Side-chain variants of a nanobody against a cupin type-2 domain-containing protein

The target was a cupin type-2 domain-containing protein, and the sequence used may represent a single domain. The site consisted mainly of strands and loops, where acidic side chains lay alongside exposed valines and isoleucines.

Target sequence: MAETRDQGPKPFVVDIEKETLDNETFRTALWTGEQFQVTVMSIPVGGDVGHEVHTKEDQFLRLESGRGRVEMGPSKDEVTFTEEVSADWAVIVPKGTWHNIINIGDEPMKLYSIYAPPHHAHGTVHQTQADDVD

Starting nanobody (VHH) sequence: QLQLQESGPGLVKPSETLSLTCTVSGGSISSPLGYYSWIRQPPGKGLEWIGHIYGDGGTVYNPSLKNRVTISVDTSKNQFSLKLSSVTAADTAVYYCARLLSSRDLGASRGQGTLVTVSS

Computed backbone of the complex, before any changes:
Amino acid sequence: MAETRDQGPKPFVVDIEKETLDNETFRTALWTGEQFQVTVMSIPVGGDVGHEVHTKEDQFLRLESGRGRVEMGPSKDEVTFTEEVSADWAVIVPKGTWHNIINIGDEPMKLYSIYAPPHHAHGTVHQTQADDVD
Amino acid sequence: QLQLQESGPGLVKPSETLSLTCTVSGGSISSPLGYYSWIRQPPGKGLEWIGHIYGDGGTVYNPSLKNRVTISVDTSKNQFSLKLSSVTAADTAVYYCARLLSSRDLGASRGQGTLVTVSS
């Protein structure tokens, strides 16, 4: 039995839409290399990705299903950018930008994310948002 | 400091509508950051979220309650409200209102709570 789904740093080809739609975890790392990391996420109804900032990484996120509300700003207490997003929309978060994506729909929000450089440990699995301790 | 206070009747008859109001002070409810929430705790059980209302007026509800719940906002009074219809004894709980920046935010501002008893 494979103990991790993370195939990095080996060459890897994947149906990212299928992996994203089928994922039931809050976050699973699919591929971690030296320069970037790919994760898949499922955000429950009433949940969100997390109100946070990444000081070292740019982050790319793309929704495969669901409806989200993006909040971005220069500090924890200030939002200067909001947008509603849905399937096929991309959210691009420069390092140092406070952000969140809130599930505003009535079904799980399914997305994948690319961190550059990698943010989570190789092989990370967070079953729920509470497991995200980093 | 943001403060939240619940108000409303403590006793509701079965089949009627439970109605609560949360008054917010120390901040504006119309701020686009984060969201406001109703949460309850039935006797001897854990916390259960009821629903959220976002800065743009949009709402999302706990799927188990969505057919009976309405959350609304009155920006002129800096308040938001809960209506839960067709109540039964299972809806007896301490009800809290809260402001969240994220569903993971363990330090969210929360009111003191108000007990609502559903009694025939």

Every structure and binding outcome described here came from computation, not experiment. Each mutant was compared with the baseline, the best design up to that point. Numbering ran sequentially along each chain, without an antibody scheme, and residues belong to the binder unless assigned to the target.

1. Put simply, p.Asp56Glu/p.Ser103Lys was predicted to make the binder stick far less tightly. Ser103 in CDR3 had hydrogen-bonded to target Asp48 and Gln129, while Asp56 in CDR2 lay near the like-charged target Glu84. The mutant could not be placed reliably. Lysine may have fitted poorly, or glutamate may have brought the negative charges closer.

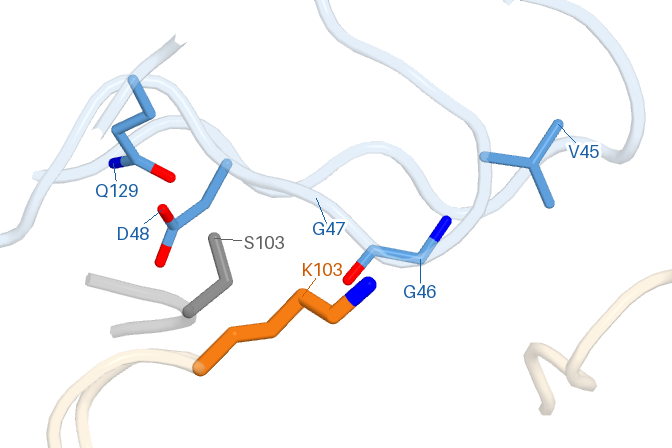
The p.Ser103Lys edit near target Asp48 and Gln129, with the old side chain gray, the new one orange and target residues blue. These views use one predicted model apiece and draw its polar contacts as dashes; the text goes by what most predictions agree on, which may be fewer bonds.

2. For p.Leu33Met/p.Ser102Thr, the computed binding call was greatly weakened relative to the baseline. Leu33 in CDR1 had rested against target Asp77 and Val79. Ser102 in CDR3 had hydrogen-bonded to target Asp48 beside target Gly50 and His51. No dependable complex emerged. Threonine's extra methyl group might have crowded that spot, although the more flexible methionine could also have been responsible.

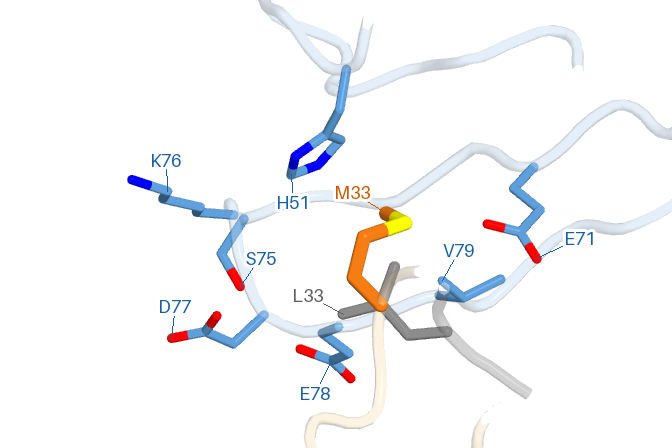
The p.Leu33Met edit with target His51, Asp77 and Val79.

3. If p.Val60Thr/p.Ser102Glu were made, binding would be expected to suffer severely. Val60 in CDR2 had only grazed target Val45, Gly46 and Gly105. The mutant's position was uncertain, but replacing Ser102 with a carboxylate plausibly turned a hydrogen bond with target Asp48 into repulsion. Neither edit was tested alone.

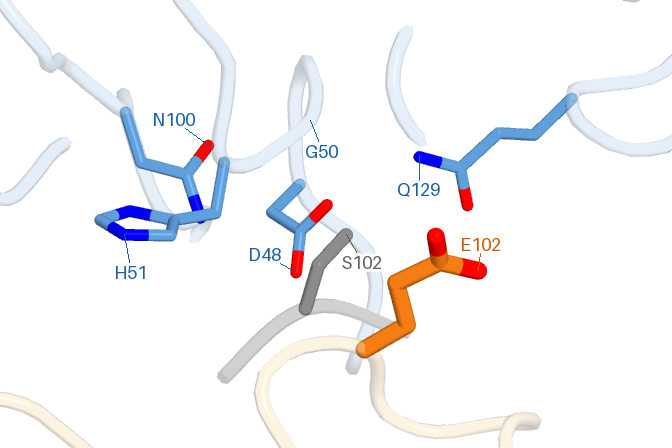
The p.Ser102Glu edit laid onto the baseline pose, with target Asp48, Gly50 and His51.

4. Predicted engagement of the target by the p.Arg104Gly mutant waned sharply. Arg104 in CDR3 had formed salt bridges with target Glu52 and Asp132, and had met target Gln129 through packing and a backbone hydrogen bond. Glycine left no convincing binding mode, suggesting that the long cationic side chain anchored the loop to this acidic patch.

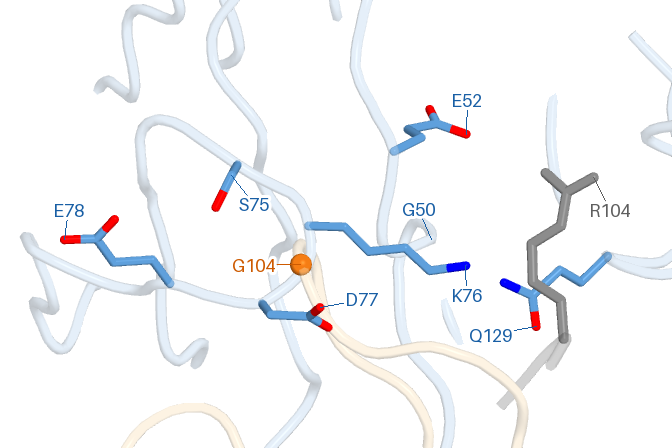
The p.Arg104Gly edit laid onto the baseline pose, with target Glu52 and Gln129.

5. The computed annotation for p.Tyr54Phe was affinity-enhancing. This CDR2 ring kept its contacts with target Ile102 and Ile104 and now also touched target Arg69, so removing the hydroxyl probably suited a largely nonpolar surface. Salt bridges appeared from Asp56 to target Arg69 and from Lys66 to target Asp106, and Ser103 met target Gly47. Pro32 lost its backbone hydrogen bond to target Arg69, and Leu101 left target Lys76. The edit was carried forward.

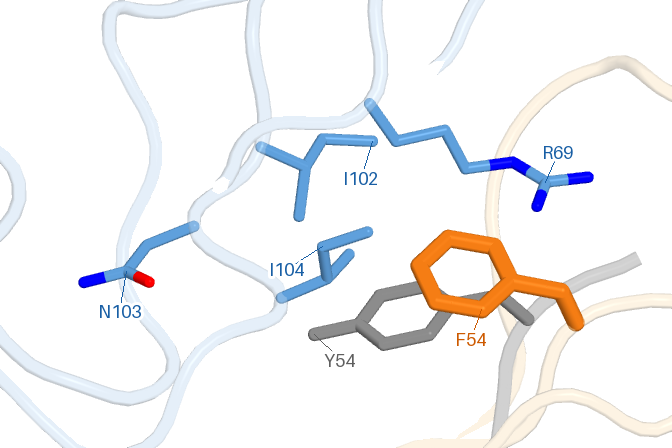
The p.Tyr54Phe edit with target Arg69, Ile102 and Ile104.

6. In short, p.Tyr35Met/p.His52Arg made the modelled binder hold much less tightly. Tyr35 in CDR1 had hydrogen-bonded to target Asp48 and leaned on target Ile102, while His52 in CDR2 had hydrogen-bonded to the backbone of target Gly46. No reliable arrangement was found, perhaps because flexible chains could not reproduce the fit of one or both rings.

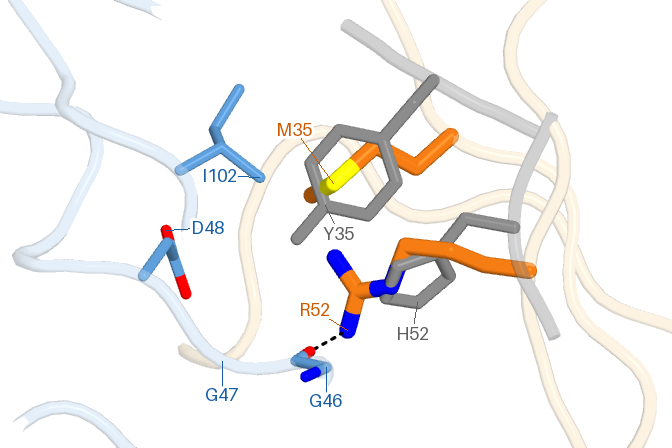
The p.Tyr35Met/p.His52Arg edits with target Gly46, Asp48 and Ile102.

7. The call on p.Phe54Met/p.Leu101Thr was much weaker predicted binding. Leu101 in CDR3 had lain against target His51, with a backbone hydrogen bond to target Asn100, and Phe54 had covered the target's isoleucine pair. Both edits reduced nonpolar bulk, which may explain why the mutant had no well-defined placement.

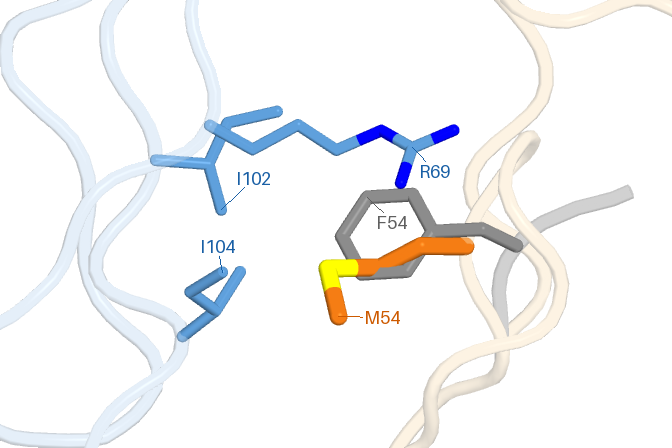
The p.Phe54Met edit laid onto the baseline pose, with target Arg69, Ile102 and Ile104.

8. If p.Tyr36Trp/p.Gly58Leu were made, binding would be expected to improve. Leu58 in CDR2 reached target Ile104, whereas glycine had made no lasting contact. Position 36 in CDR1 had no consistent target partner with either side chain. Wider hydrophobic coverage was a plausible cause, though an indirect contribution from tryptophan remained possible. Both edits entered the baseline.

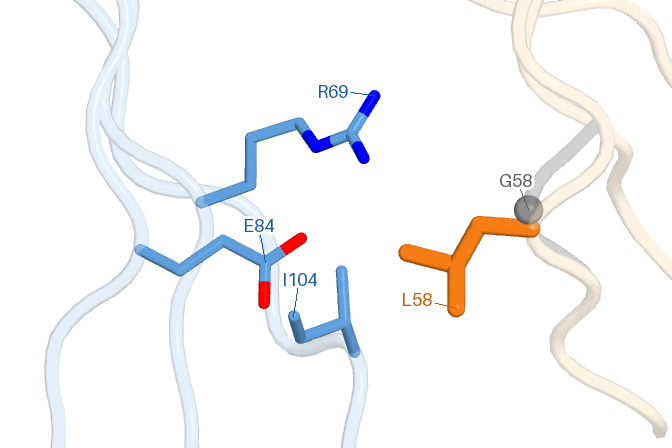
The p.Gly58Leu edit with target Arg69, Glu84 and Ile104.

9. Modelled engagement by the p.Pro32Leu/p.Val60Ile mutant fell steeply. Position 32 in CDR1 switched from target Val79 to target Asp77, while position 60 stayed against target Ile104. Leu33 gained contact with target His51 and a backbone hydrogen bond to target Asp77, which also formed a salt bridge with binder Arg99. However, framework Trp49 lost target Val45, and His52 lost its hold on target Gly46. The binder seemed to have shifted toward one target loop at the expense of another.

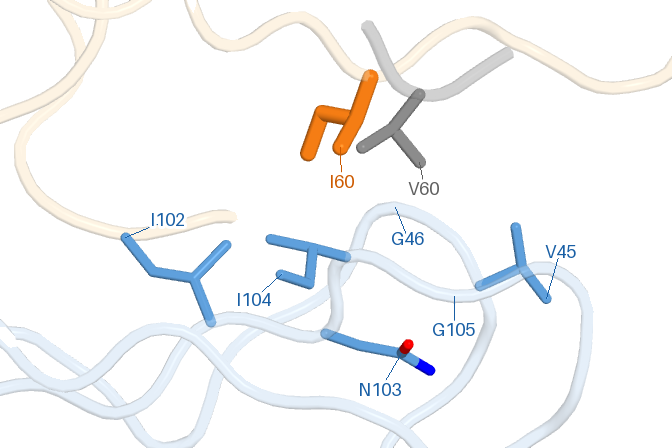
The p.Val60Ile edit with target Val45, Gly46 and Ile104.

10. The prediction for p.Val60Met was annotated as affinity-reducing. Methionine touched target Ile104 just as valine had, so the contacts did not explain the decline.

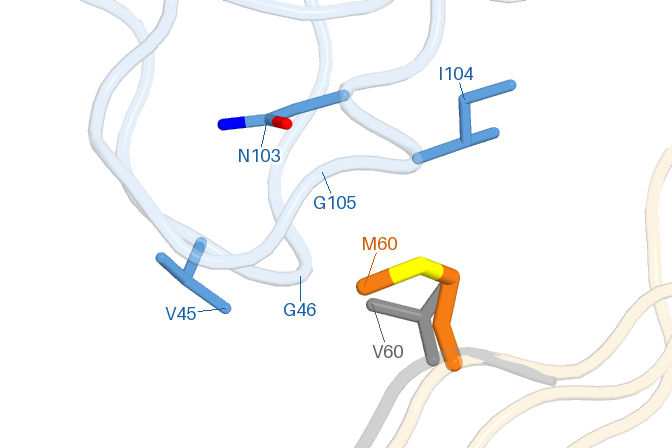
The p.Val60Met edit with target Val45, Gly46 and Ile104.

11. Put simply, p.Leu33Thr/p.Phe54Gln was predicted to loosen binding greatly. Leu33 had contacted target Asp77 and Val79, and Phe54 target Arg69, Ile102 and Ile104. The mutant gave no trustworthy complex. Polar replacements probably matched the aliphatic parts of these surfaces poorly, but their separate costs were unknown.

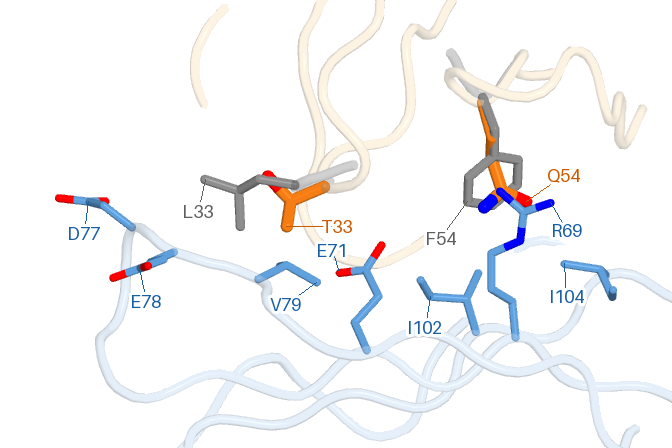
The p.Leu33Thr/p.Phe54Gln edits laid onto the baseline pose, with target Val79, Ile102 and Ile104.

12. For p.Gly34Arg/p.Phe54Tyr, the computed call was a large loss of binding. Gly34 in CDR1 had only brushed target Glu71, and despite arginine's complementary charge, the mutant could not be positioned with confidence. Tyrosine had already proved less favorable at position 54 in mutant 5, and arginine may also have disturbed CDR1.

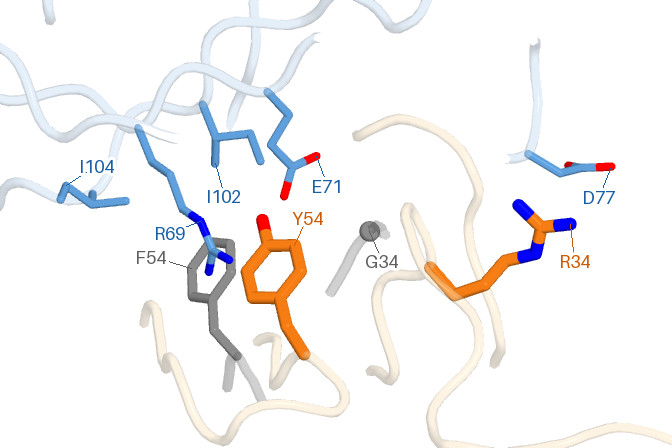
The p.Gly34Arg/p.Phe54Tyr edits with target Arg69, Glu71, Ile102 and Ile104.

13. If p.Leu58Ser were made, predicted binding would be compromised. The small polar serine did not maintain leucine's contact with target Ile104. This single edit supported the inference that nonpolar packing by Leu58 had contributed in mutant 8.

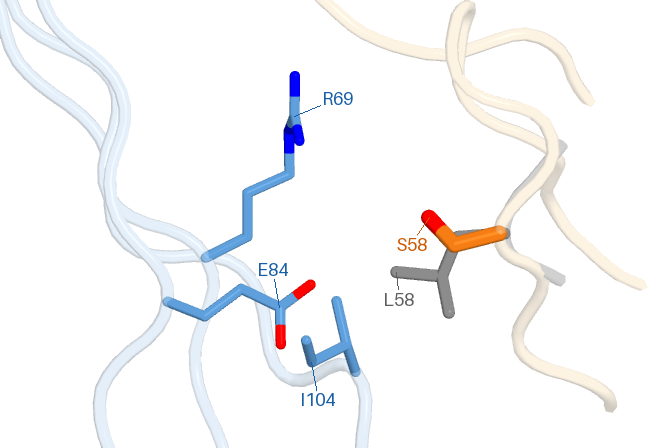
The p.Leu58Ser edit with target Arg69, Glu84 and Ile104.

14. Predicted engagement by the p.Pro32Arg/p.Ser103Met mutant intensified greatly. Arg32 preserved the contact with target Val79 and added a hydrogen bond to target Thr82, as a long chain with a polar tip can. Met103 kept the backbone hydrogen bond to target Asp48 but gave up serine's other contacts with target Gly47, Asp48 and Gln129. Tyr35 also lost its hydrogen bond to target Asp48. The contacts did not fully explain so large a gain, and neither edit could be credited alone. Both were carried forward.

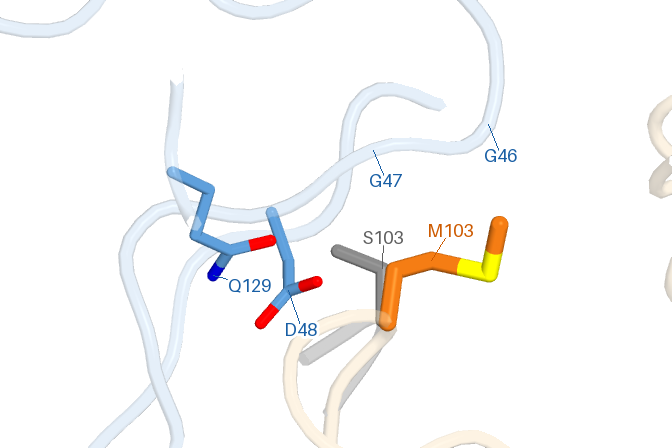
The p.Ser103Met edit with target Gly47, Asp48 and Gln129.

15. The computed annotation for p.Gly34Leu was strongly affinity-reducing. Glycine's glancing contact with target Glu71 disappeared, and leucine found no stable partner. Arg32 left target Val79 and approached the like-charged target Arg69, Phe54 lost target Ile104, and Leu101 lost its hydrogen bond to target Asn100. Although Tyr35 re-engaged target Asp48, the added bulk appeared to unsettle the wider interface.

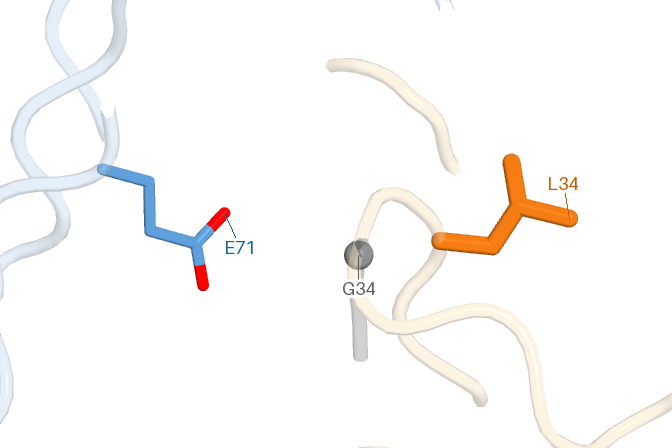
The p.Gly34Leu edit with target Glu71.

16. In plain terms, p.Gly34Met made the modelled binder stick far less tightly. Methionine held no steady contact with target Glu71 or its neighbors, while Tyr35 regained its hydrogen bond to target Asp48 and Met103 touched target Gly47. These changes did not explain the loss. Together with mutants 12 and 15, it suggested that CDR1 depended on glycine's small size or backbone freedom.

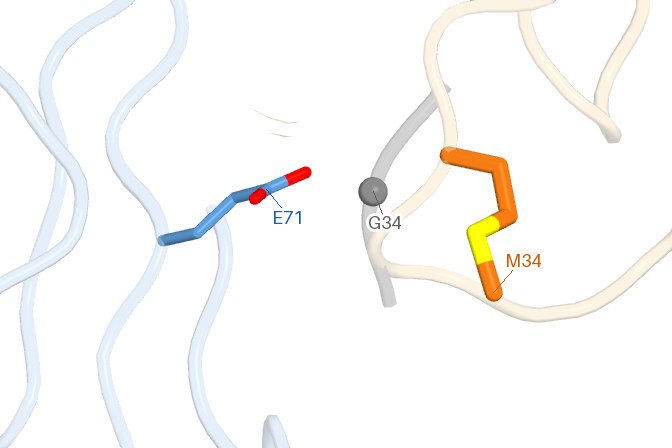
The p.Gly34Met edit with target Glu71.

17. The call on p.Phe54Asp/p.Arg104Asn was far weaker predicted binding than the baseline. No credible binding mode remained. Aspartate put a charge where phenylalanine had covered target Ile102 and Ile104, and neutral asparagine could not replace the salt bridges to target Glu52 and Asp132. Either change might have sufficed.

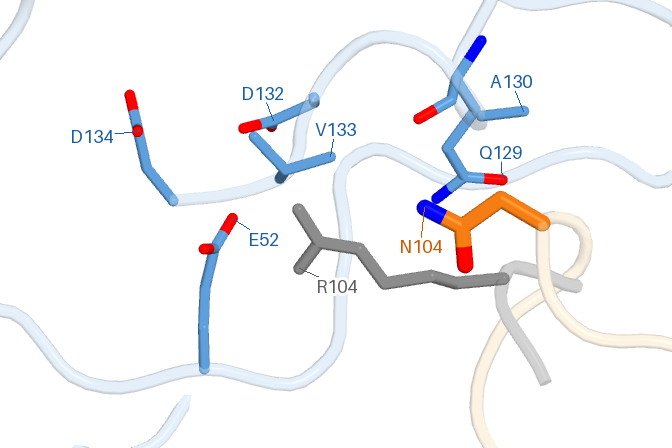
The p.Arg104Asn edit laid onto the baseline pose, with target Glu52, Gln129 and Asp132.

The best design was mutant 14, which carried p.Pro32Arg/p.Tyr36Trp/p.Tyr54Phe/p.Gly58Leu/p.Ser103Met relative to the start. Its interface was modelled with confidence, and its predicted binding ranked far above that of the starting nanobody.

Final sequence: QLQLQESGPGLVKPSETLSLTCTVSGGSISSRLGYWSWIRQPPGKGLEWIGHIFGDGLTVYNPSLKNRVTISVDTSKNQFSLKLSSVTAADTAVYYCARLLSMRDLGASRGQGTLVTVSS

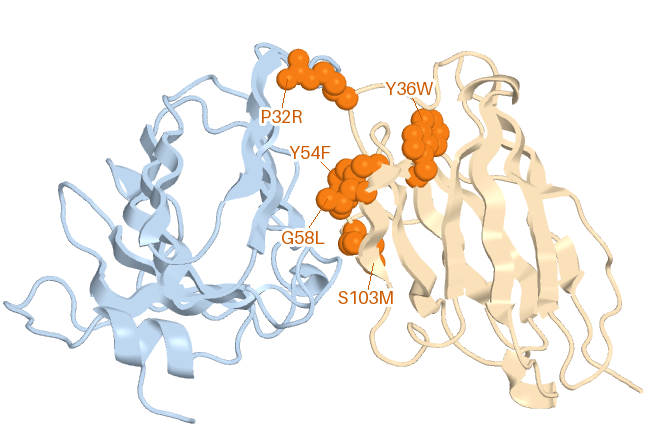
The whole final complex, with the target pale blue, the binder pale orange and side chains that differ from the start as orange spheres.

Overall, the predictions favored nonpolar coverage of target Ile102 and Ile104, supplied by Tyr35, Phe54, Leu58 and a compact Val60. They also favored complementary charges, with Arg104 facing target Glu52 and Asp132, and Asp56 facing target Arg69. In the preferred design, Ser102 and the backbone of Met103 hydrogen-bonded to target Asp48, and Leu101 met target His51 and Asn100. Arg32 and Leu33 covered target Val79, with the arginine also reaching target Thr82. Trp49, His52 and framework Pro63 held the target loop at Val45 and Gly46.

Single edits argued against bulk at position 34, methionine at 60, serine at 58 and removal of the Arg104 side chain. Paired edits warned, less conclusively, against nonaromatic residues at 54 and against replacing Leu33 or enlarging Ser102.